The target is a phage-related integrase from the Burkholderia cepacia complex, possibly a single domain of it. Its binding site spans an N-terminal loop (T3 to V6), strands carrying A23 to V25, Y30 and R46, and a helix that includes F65 to K77.

Target sequence: MATPIVSKTARDKLPPRREPYFARVQSGLYVGFRKLAEGDGTWIARRRNEAGKQEYKALGTLPSFDDAVKATLEWSKAADAVDVRTELTH

The binder is a nanobody, numbered sequentially along its chain.

Starting sequence: QVQLQESGGGLVQAGGSLRLSCAASRSISIFYALNWYRQPPGMQRELVATILSGGLKLYADSVKGRFTISRDRARNTVYLQMNSLKPEDTGVYYCNALDSGVNSDDGPQYWGQGTQVTVSS

A model of the two together, with the target as the first chain:
Amino acid sequence: MATPIVSKTARDKLPPRREPYFARVQSGLYVGFRKLAEGDGTWIARRRNEAGKQEYKALGTLPSFDDAVKATLEWSKAADAVDVRTELTH
Amino acid sequence: QVQLQESGGGLVQAGGSLRLSCAASRSISIFYALNWYRQPPGMQRELVATILSGGLKLYADSVKGRFTISRDRARNTVYLQMNSLKPEDTGVYYCNALDSGVNSDDGPQYWGQGTQVTVSS
């Protein structure tokens, strides 16, 4: 089955649920779409940090999958910089 | 099942250019992301460039302005134009395609075998 969050048509057909629908962006990094019962749904990013824990970032109501992937990558880059600083202060 | 085959690597002097190609055995329109990675000597594989299904192109900071990703859907081929090459661009370059799949941490993906790029000073 095609990745259900890439096209708006596919996202519109998704059943609403609590858990977002994820697609891989790169190792340990995912973009998700939370299908709501009402409204257009919202985007979320998920990453595995250097401690092996999952971290999430709300991306809001971006107009496209491509925009959500871009925001996911930008967040991951910024979060990696913070992880390095946090790791050094421990 | 999808096969990816890179070509166009080689030895080039700093400041030079190379164009890498990645031919796919199936329509590249089925992938939501087409990527180039590279693995420098003794280092981890790193993302270099991405072209998404909607046409958005994204680059690592280290190559931005020098490298251009593109695709030709008619030929089922992805390209990486590499200009102003530096010795630190040396490595094995891999084509990678992300396919649709179940909602899980790891969806289907495909890798080429890699093509060596060596930039001499």
């Amino acid at each position: 089955m095609a990745t259900p969050i890439v096209s708006k048509t596919a996202r519109d057909k998704l059943p609403p649920r609590r858990e977002p629908y994820f697609a891989r962006v790169q190792s340990g990094l995912y973009v998700g779409f939370r299908k709501l019962a009402e409204g257009d749904g919202t985007w979320i990013a998920r990453r595995r940090n250097e401690a092996g824990k999952q971290e999430y970032k709300a991306l809001g109501t971006l107009p496209s999958f491509d925009d959500a992937v871009k925001a996911t990558l930008e967040w991951s880059k910024a979060a990696d910089a913070v992880d390095v600083r946090t790791e050094l202060t421990h | 099942q999808v096969q990816l085959q890179e070509s166009g690597g080689g030895l080039v002097q700093a400041g030079g250019s190379l164009r890498l190609s990645c031919a796919a055995s199936r329509s590249i329109s089925i992938f939501y992301a087409l990527n180039w990675y590279r693995q420098p000597p003794g280092m981890q594989r790193e993302l270099v460039a991405t072209i998404l299904s909607g046409g958005l192109k994204l680059y690592a900071d280290s190559v931005k302005g020098r490298f251009t990703i593109s695709r030709d859907r008619a030929r089922n081929t992805v390209y990486l134009q590499m200009n102003s090459l530096k010795p630190e661009d040396t490595g094995v370059y891999y084509c990678n395609a992300l396919d649709s799949g179940v909602n899980s941490d790891d969806g289907p993906q495909y890798w080429g075998q890699g093509t060596q790029v060596t930039v001499s000073s």

All structures and outcomes here are computed predictions, untested by experiment. Initially, the binder's CDR2 lies against the target helix, Y32 of CDR1 sits between loop, strand and helix, and CDR3 reaches the loop and strands. Each variant is compared with the parent sequence, the best design up to that point.

After L52I in CDR2 and D99Y in CDR3, the binder is predicted to hold the target far more loosely than the parent does. L52 rests on the target's D66 and V69, while D99 only grazes T3. The variant has no reliable pose, so contacts cannot show which substitution is responsible.

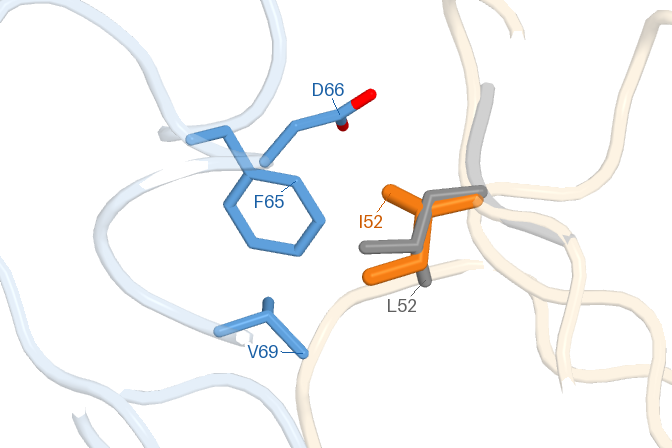
L52I, overlaid on the parent's pose, near target F65, D66 and V69, with the old side chain gray, the new one orange and target residues blue. Dashes in these pictures mark polar contacts in a single prediction; the text counts only contacts that most of the models share.

Adding L52F alone should make binding much weaker. The ring keeps contact with target V69 but trades D66 for F65. The pose shifts, and the binder's G54 loses its backbone hydrogen bond to D66, suggesting that the ring displaces CDR2 without adequate compensation.

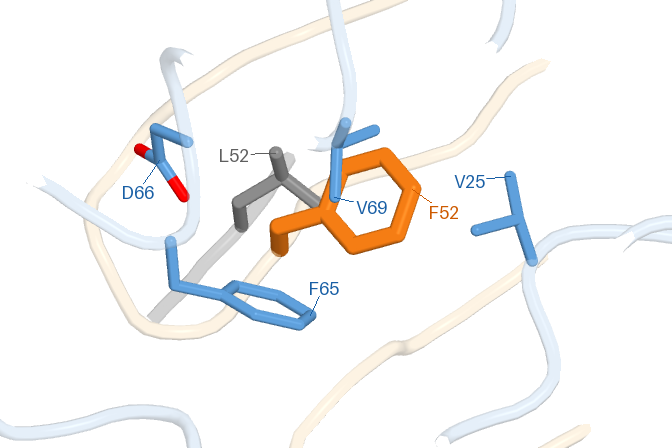
L52F with target V25, F65, D66 and V69.

Under Y32H in CDR1 and D106E in CDR3, predicted binding is impaired. Histidine keeps the hydrogen bond to the target's R24 backbone and adds one to T3, but no longer packs on V6 or A23. E106 retains the salt bridge to R24 and hydrogen bond to Y30, while the binder's S100 loses its bond to T3. Either substitution could be the cause.

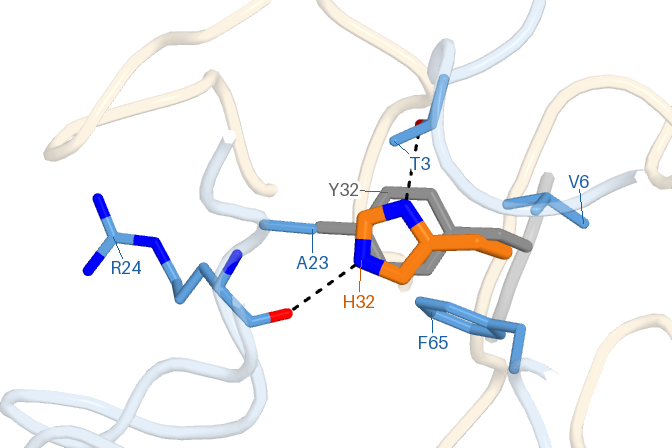
Y32H with target T3, V6, A23, R24 and F65.

With L56G in CDR2 and N103I in CDR3, modeled binding worsens sharply. Glycine keeps the backbone hydrogen bond to target D66 but has no side chain to cover D66 and K70. Position 103 only brushes P4 in either form, so the lost leucine is the likelier cause.

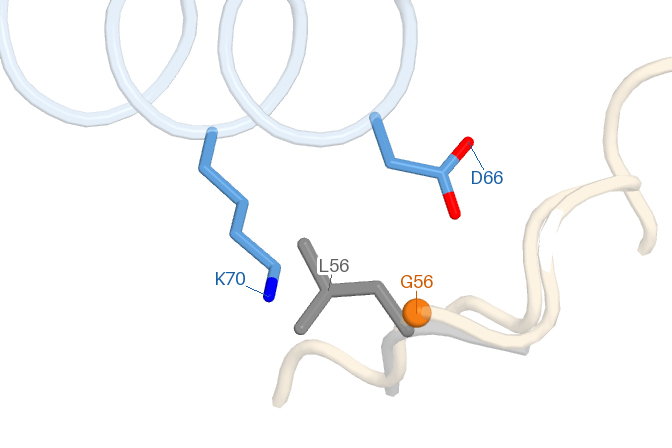
L56G with target D66 and K70.

The variant carrying N103D and Q109D, both in CDR3, is expected to lose much of its affinity. D109 turns a glancing contact with target R24 into a salt bridge, but D103 drifts from P4, and the binder's S100 loses its hydrogen bond to T3. These small changes do not readily explain so large a loss.

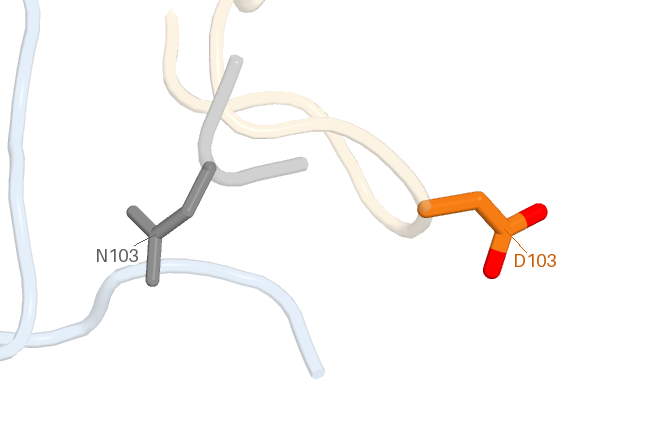
N103D, with the parent overlaid on the variant's pose and no target residue close enough to draw.

The next model carries G101F in CDR3, which appears to impair binding. Like the glycine, the ring only skims the target's N-terminus, while neighboring S100 loses its contacts with A2 and T3. The loop may depend on glycine's small size or flexibility.

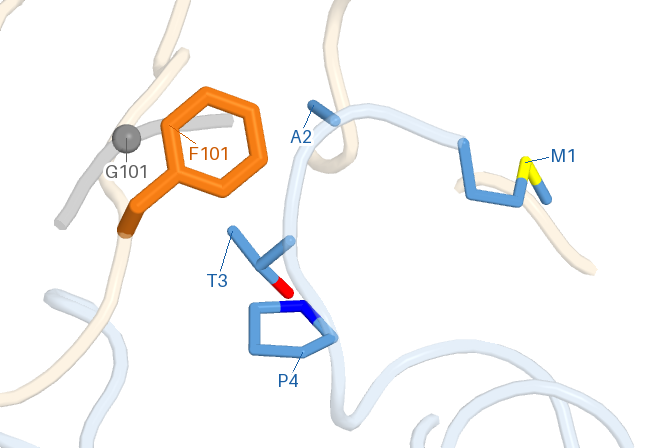
G101F with target M1, A2, T3 and P4.

After L58Y in CDR2, the binder is predicted to grip the target more tightly. Leucine lies on target K70, whereas tyrosine reaches L73 and E74, probably covering more of the helix. The binder's Y32 and D106 also gain contacts with R24, although S100 lets go of T3. This variant becomes the parent.

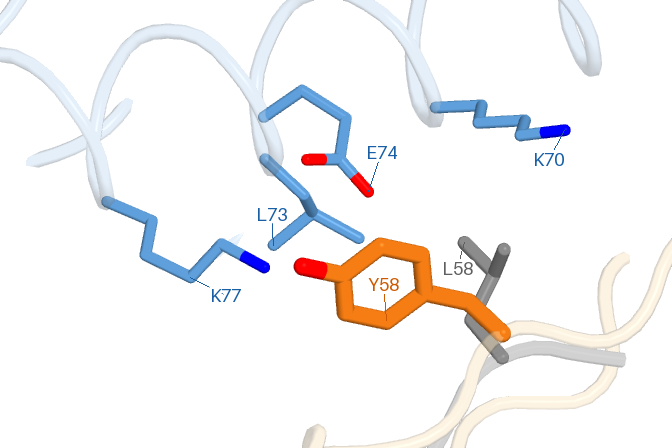
L58Y with target K70, L73, E74 and K77.

Adding L52Y and Q109E should make binding tighter. The pose shifts, with Y52 giving up target D66, packing on V25 and V69, and hydrogen bonding to the V25 backbone. Phenylalanine cannot form that bond, which may explain the contrast with L52F. However, the parent now differs, and E109 also replaces simple packing on R24 with a salt bridge, so the credit cannot be divided. Both substitutions are carried forward.

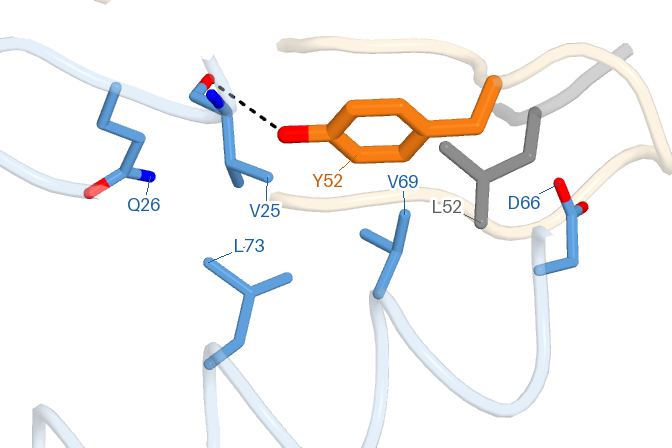
L52Y with target V25, Q26, D66, V69 and L73.

Under D99E and S100F, both in CDR3, computed binding is improved. Serine contacts only target T3, whereas F100 spreads over P4, I5, Y21 and A23, a largely nonpolar patch suited to a ring. The binder's V102 also gains Y21. Position 99 goes from marginal contact to no steady contact, so F100 is the more plausible contributor. Both substitutions enter the parent.

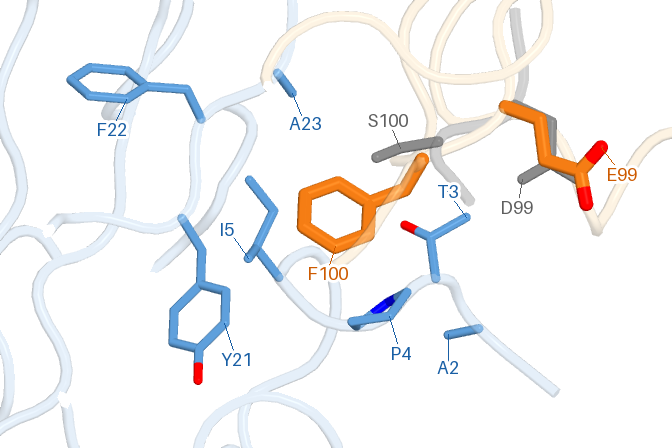
S100F and D99E with target T3, P4, I5, Y21 and A23.

With Y32R and Y58M, predicted binding worsens greatly, and no dependable pose emerges. The pair removes one ring from target A23, R24 and F65 and another from L73. A positive charge beside R24 is probably unfavorable, though its effect is not isolated.

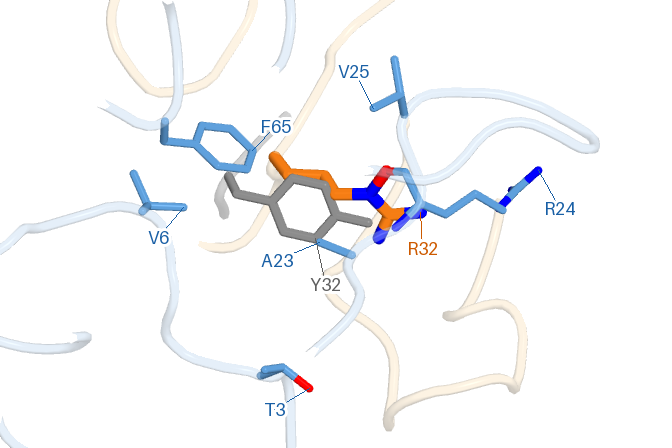
Y32R with target A23, R24, V25 and F65.

The variant with Y58L and F100S, restoring two starting residues, is expected to lose affinity heavily. L58 still touches target L73, but S100 reaches only T3 and P4, leaving I5, Y21 and A23. This supports the joint value of the residues replaced.

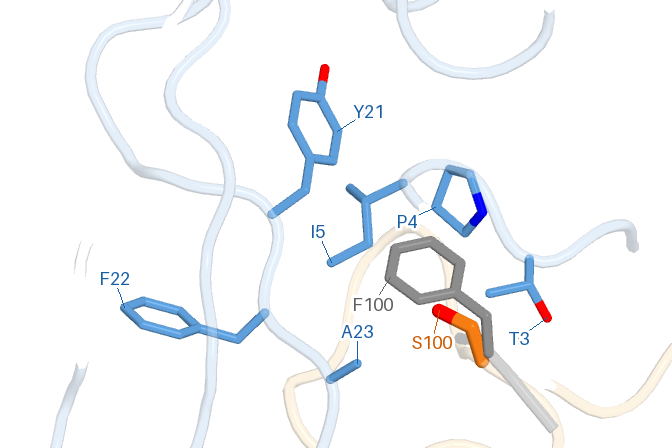
F100S with target T3, P4, I5, Y21 and A23.

Modeled together, Y52R and D106P appear to impair binding severely, leaving no trustworthy pose. Arginine puts a charge where tyrosine meets the target's nonpolar V25 and V69, and proline cannot reproduce the aspartate's bonds to R24 and Y30. Either could be enough.

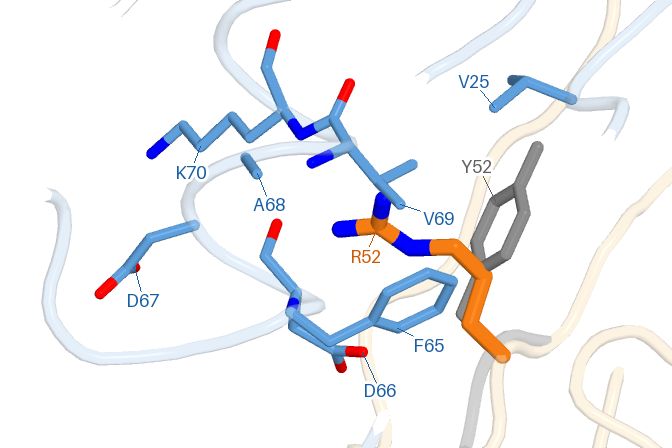
Y52R, overlaid on the parent's pose, near target V25, F65, D66 and V69.

After L56Q and E109L, the binder is predicted to hold on far more loosely, again without a settled pose. Glutamine is a polar replacement for a leucine lying across target D66, V69 and K70, and L109 cannot form the salt bridge to R24. Their separate costs are unknown.

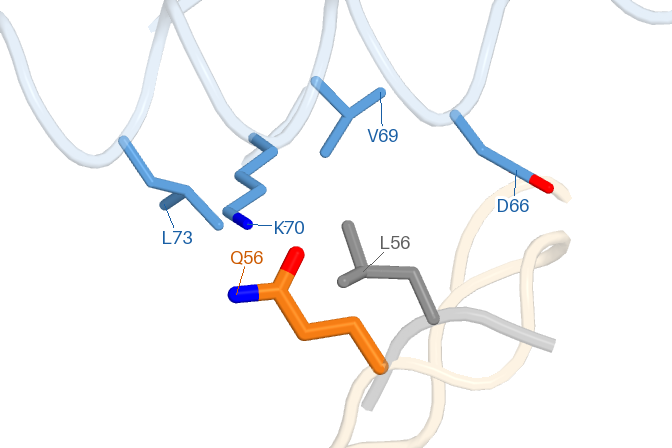
L56Q with target D66, V69, K70 and L73.

Adding S29Y in CDR1 and F100Y should make little difference to binding. S29 has no steady contact, and Y29 merely brushes target A2. Y100 covers much the same patch as phenylalanine, exchanging Y21 for T3. The parent is retained.

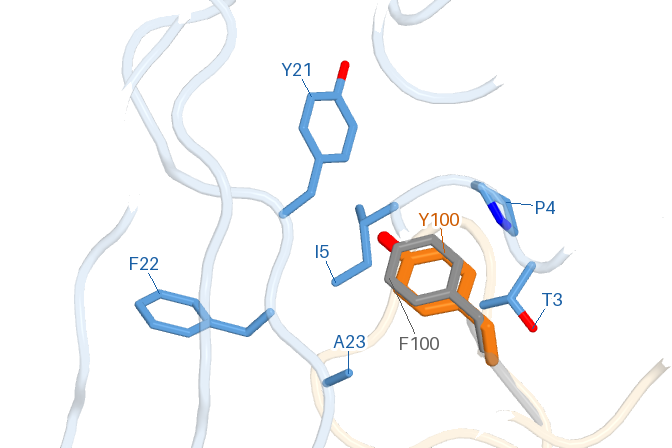
F100Y with target T3, P4, I5, Y21 and A23.

Under Y32H and F100P, predicted binding is roughly preserved. H32 keeps target A23, F65 and the hydrogen bond to the R24 backbone, so the earlier loss with Y32H may reflect D106E or the different parent. P100 touches only P4, and the contacts do not explain why this is tolerated; proline's rigidity might compensate. The parent stays unchanged.

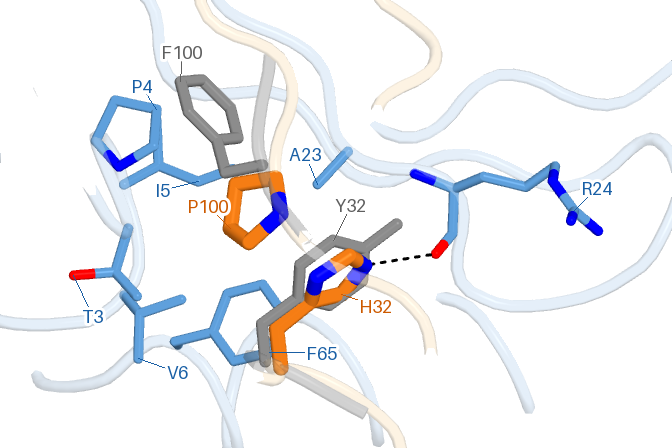
Y32H and F100P with target P4, I5, A23, R24 and F65.

With L98R and V102D, both in CDR3, modeled binding worsens. Where leucine only grazes target R24, arginine brings a like charge close, and the binder's D106 loses its salt bridge there. D102 also abandons the valine's packing on P4 and Y21. Both changes plausibly contribute.

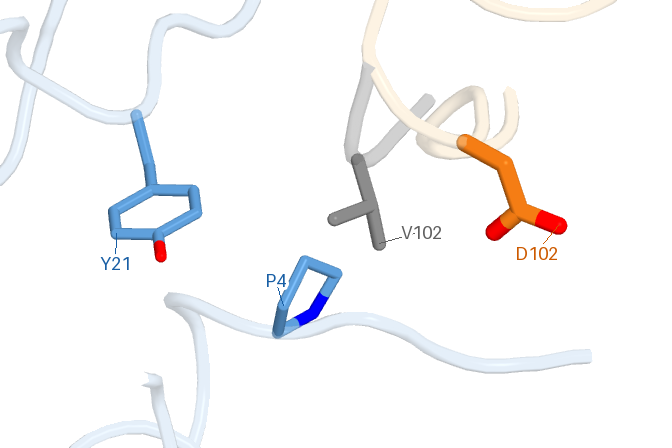
V102D with target P4 and Y21.

The best design combines L52Y, L58Y, D99E, S100F and Q109E. It is predicted to bind far better than the starting nanobody, with a confidently modeled interface.

Final sequence: QVQLQESGGGLVQAGGSLRLSCAASRSISIFYALNWYRQPPGMQRELVATIYSGGLKYYADSVKGRFTISRDRARNTVYLQMNSLKPEDTGVYYCNALEFGVNSDDGPEYWGQGTQVTVSS

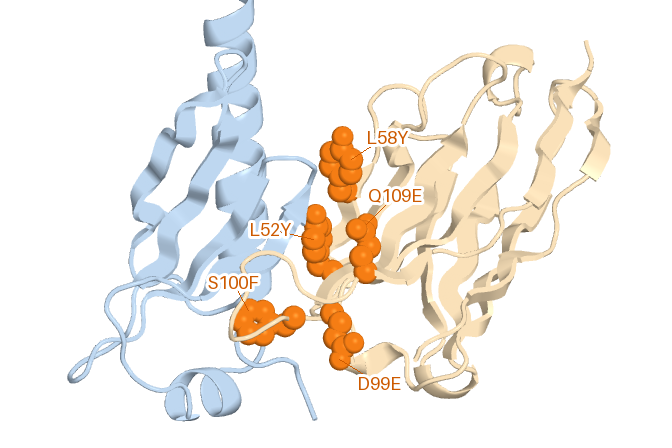
The final complex, with the target pale blue, the binder pale orange and side chains that differ from the start as orange spheres.

Along the target helix, the predictions favor tyrosine at binder position 52, bridging V69 and the V25 backbone, leucine at 56 across D66, V69 and K70, and tyrosine at 58 on L73. The backbone of binder residues 54 to 56 hydrogen bonds to D66. Position 32 suits a ring that can hydrogen bond to the R24 backbone, with histidine tolerated in one setting.

In CDR3, the predictions favor phenylalanine or tyrosine at 100 over the target's P4, I5 and A23, although proline is also tolerated alongside H32. They favor keeping G101 and a nonpolar V102, with acidic D105 facing target R46 and D106 and E109 facing R24. They argue against arginine near R24 or V25, bulk at 101, phenylalanine at 52, and a small or polar residue at 56, though only the verdicts on G101F and L52F rest on single substitutions.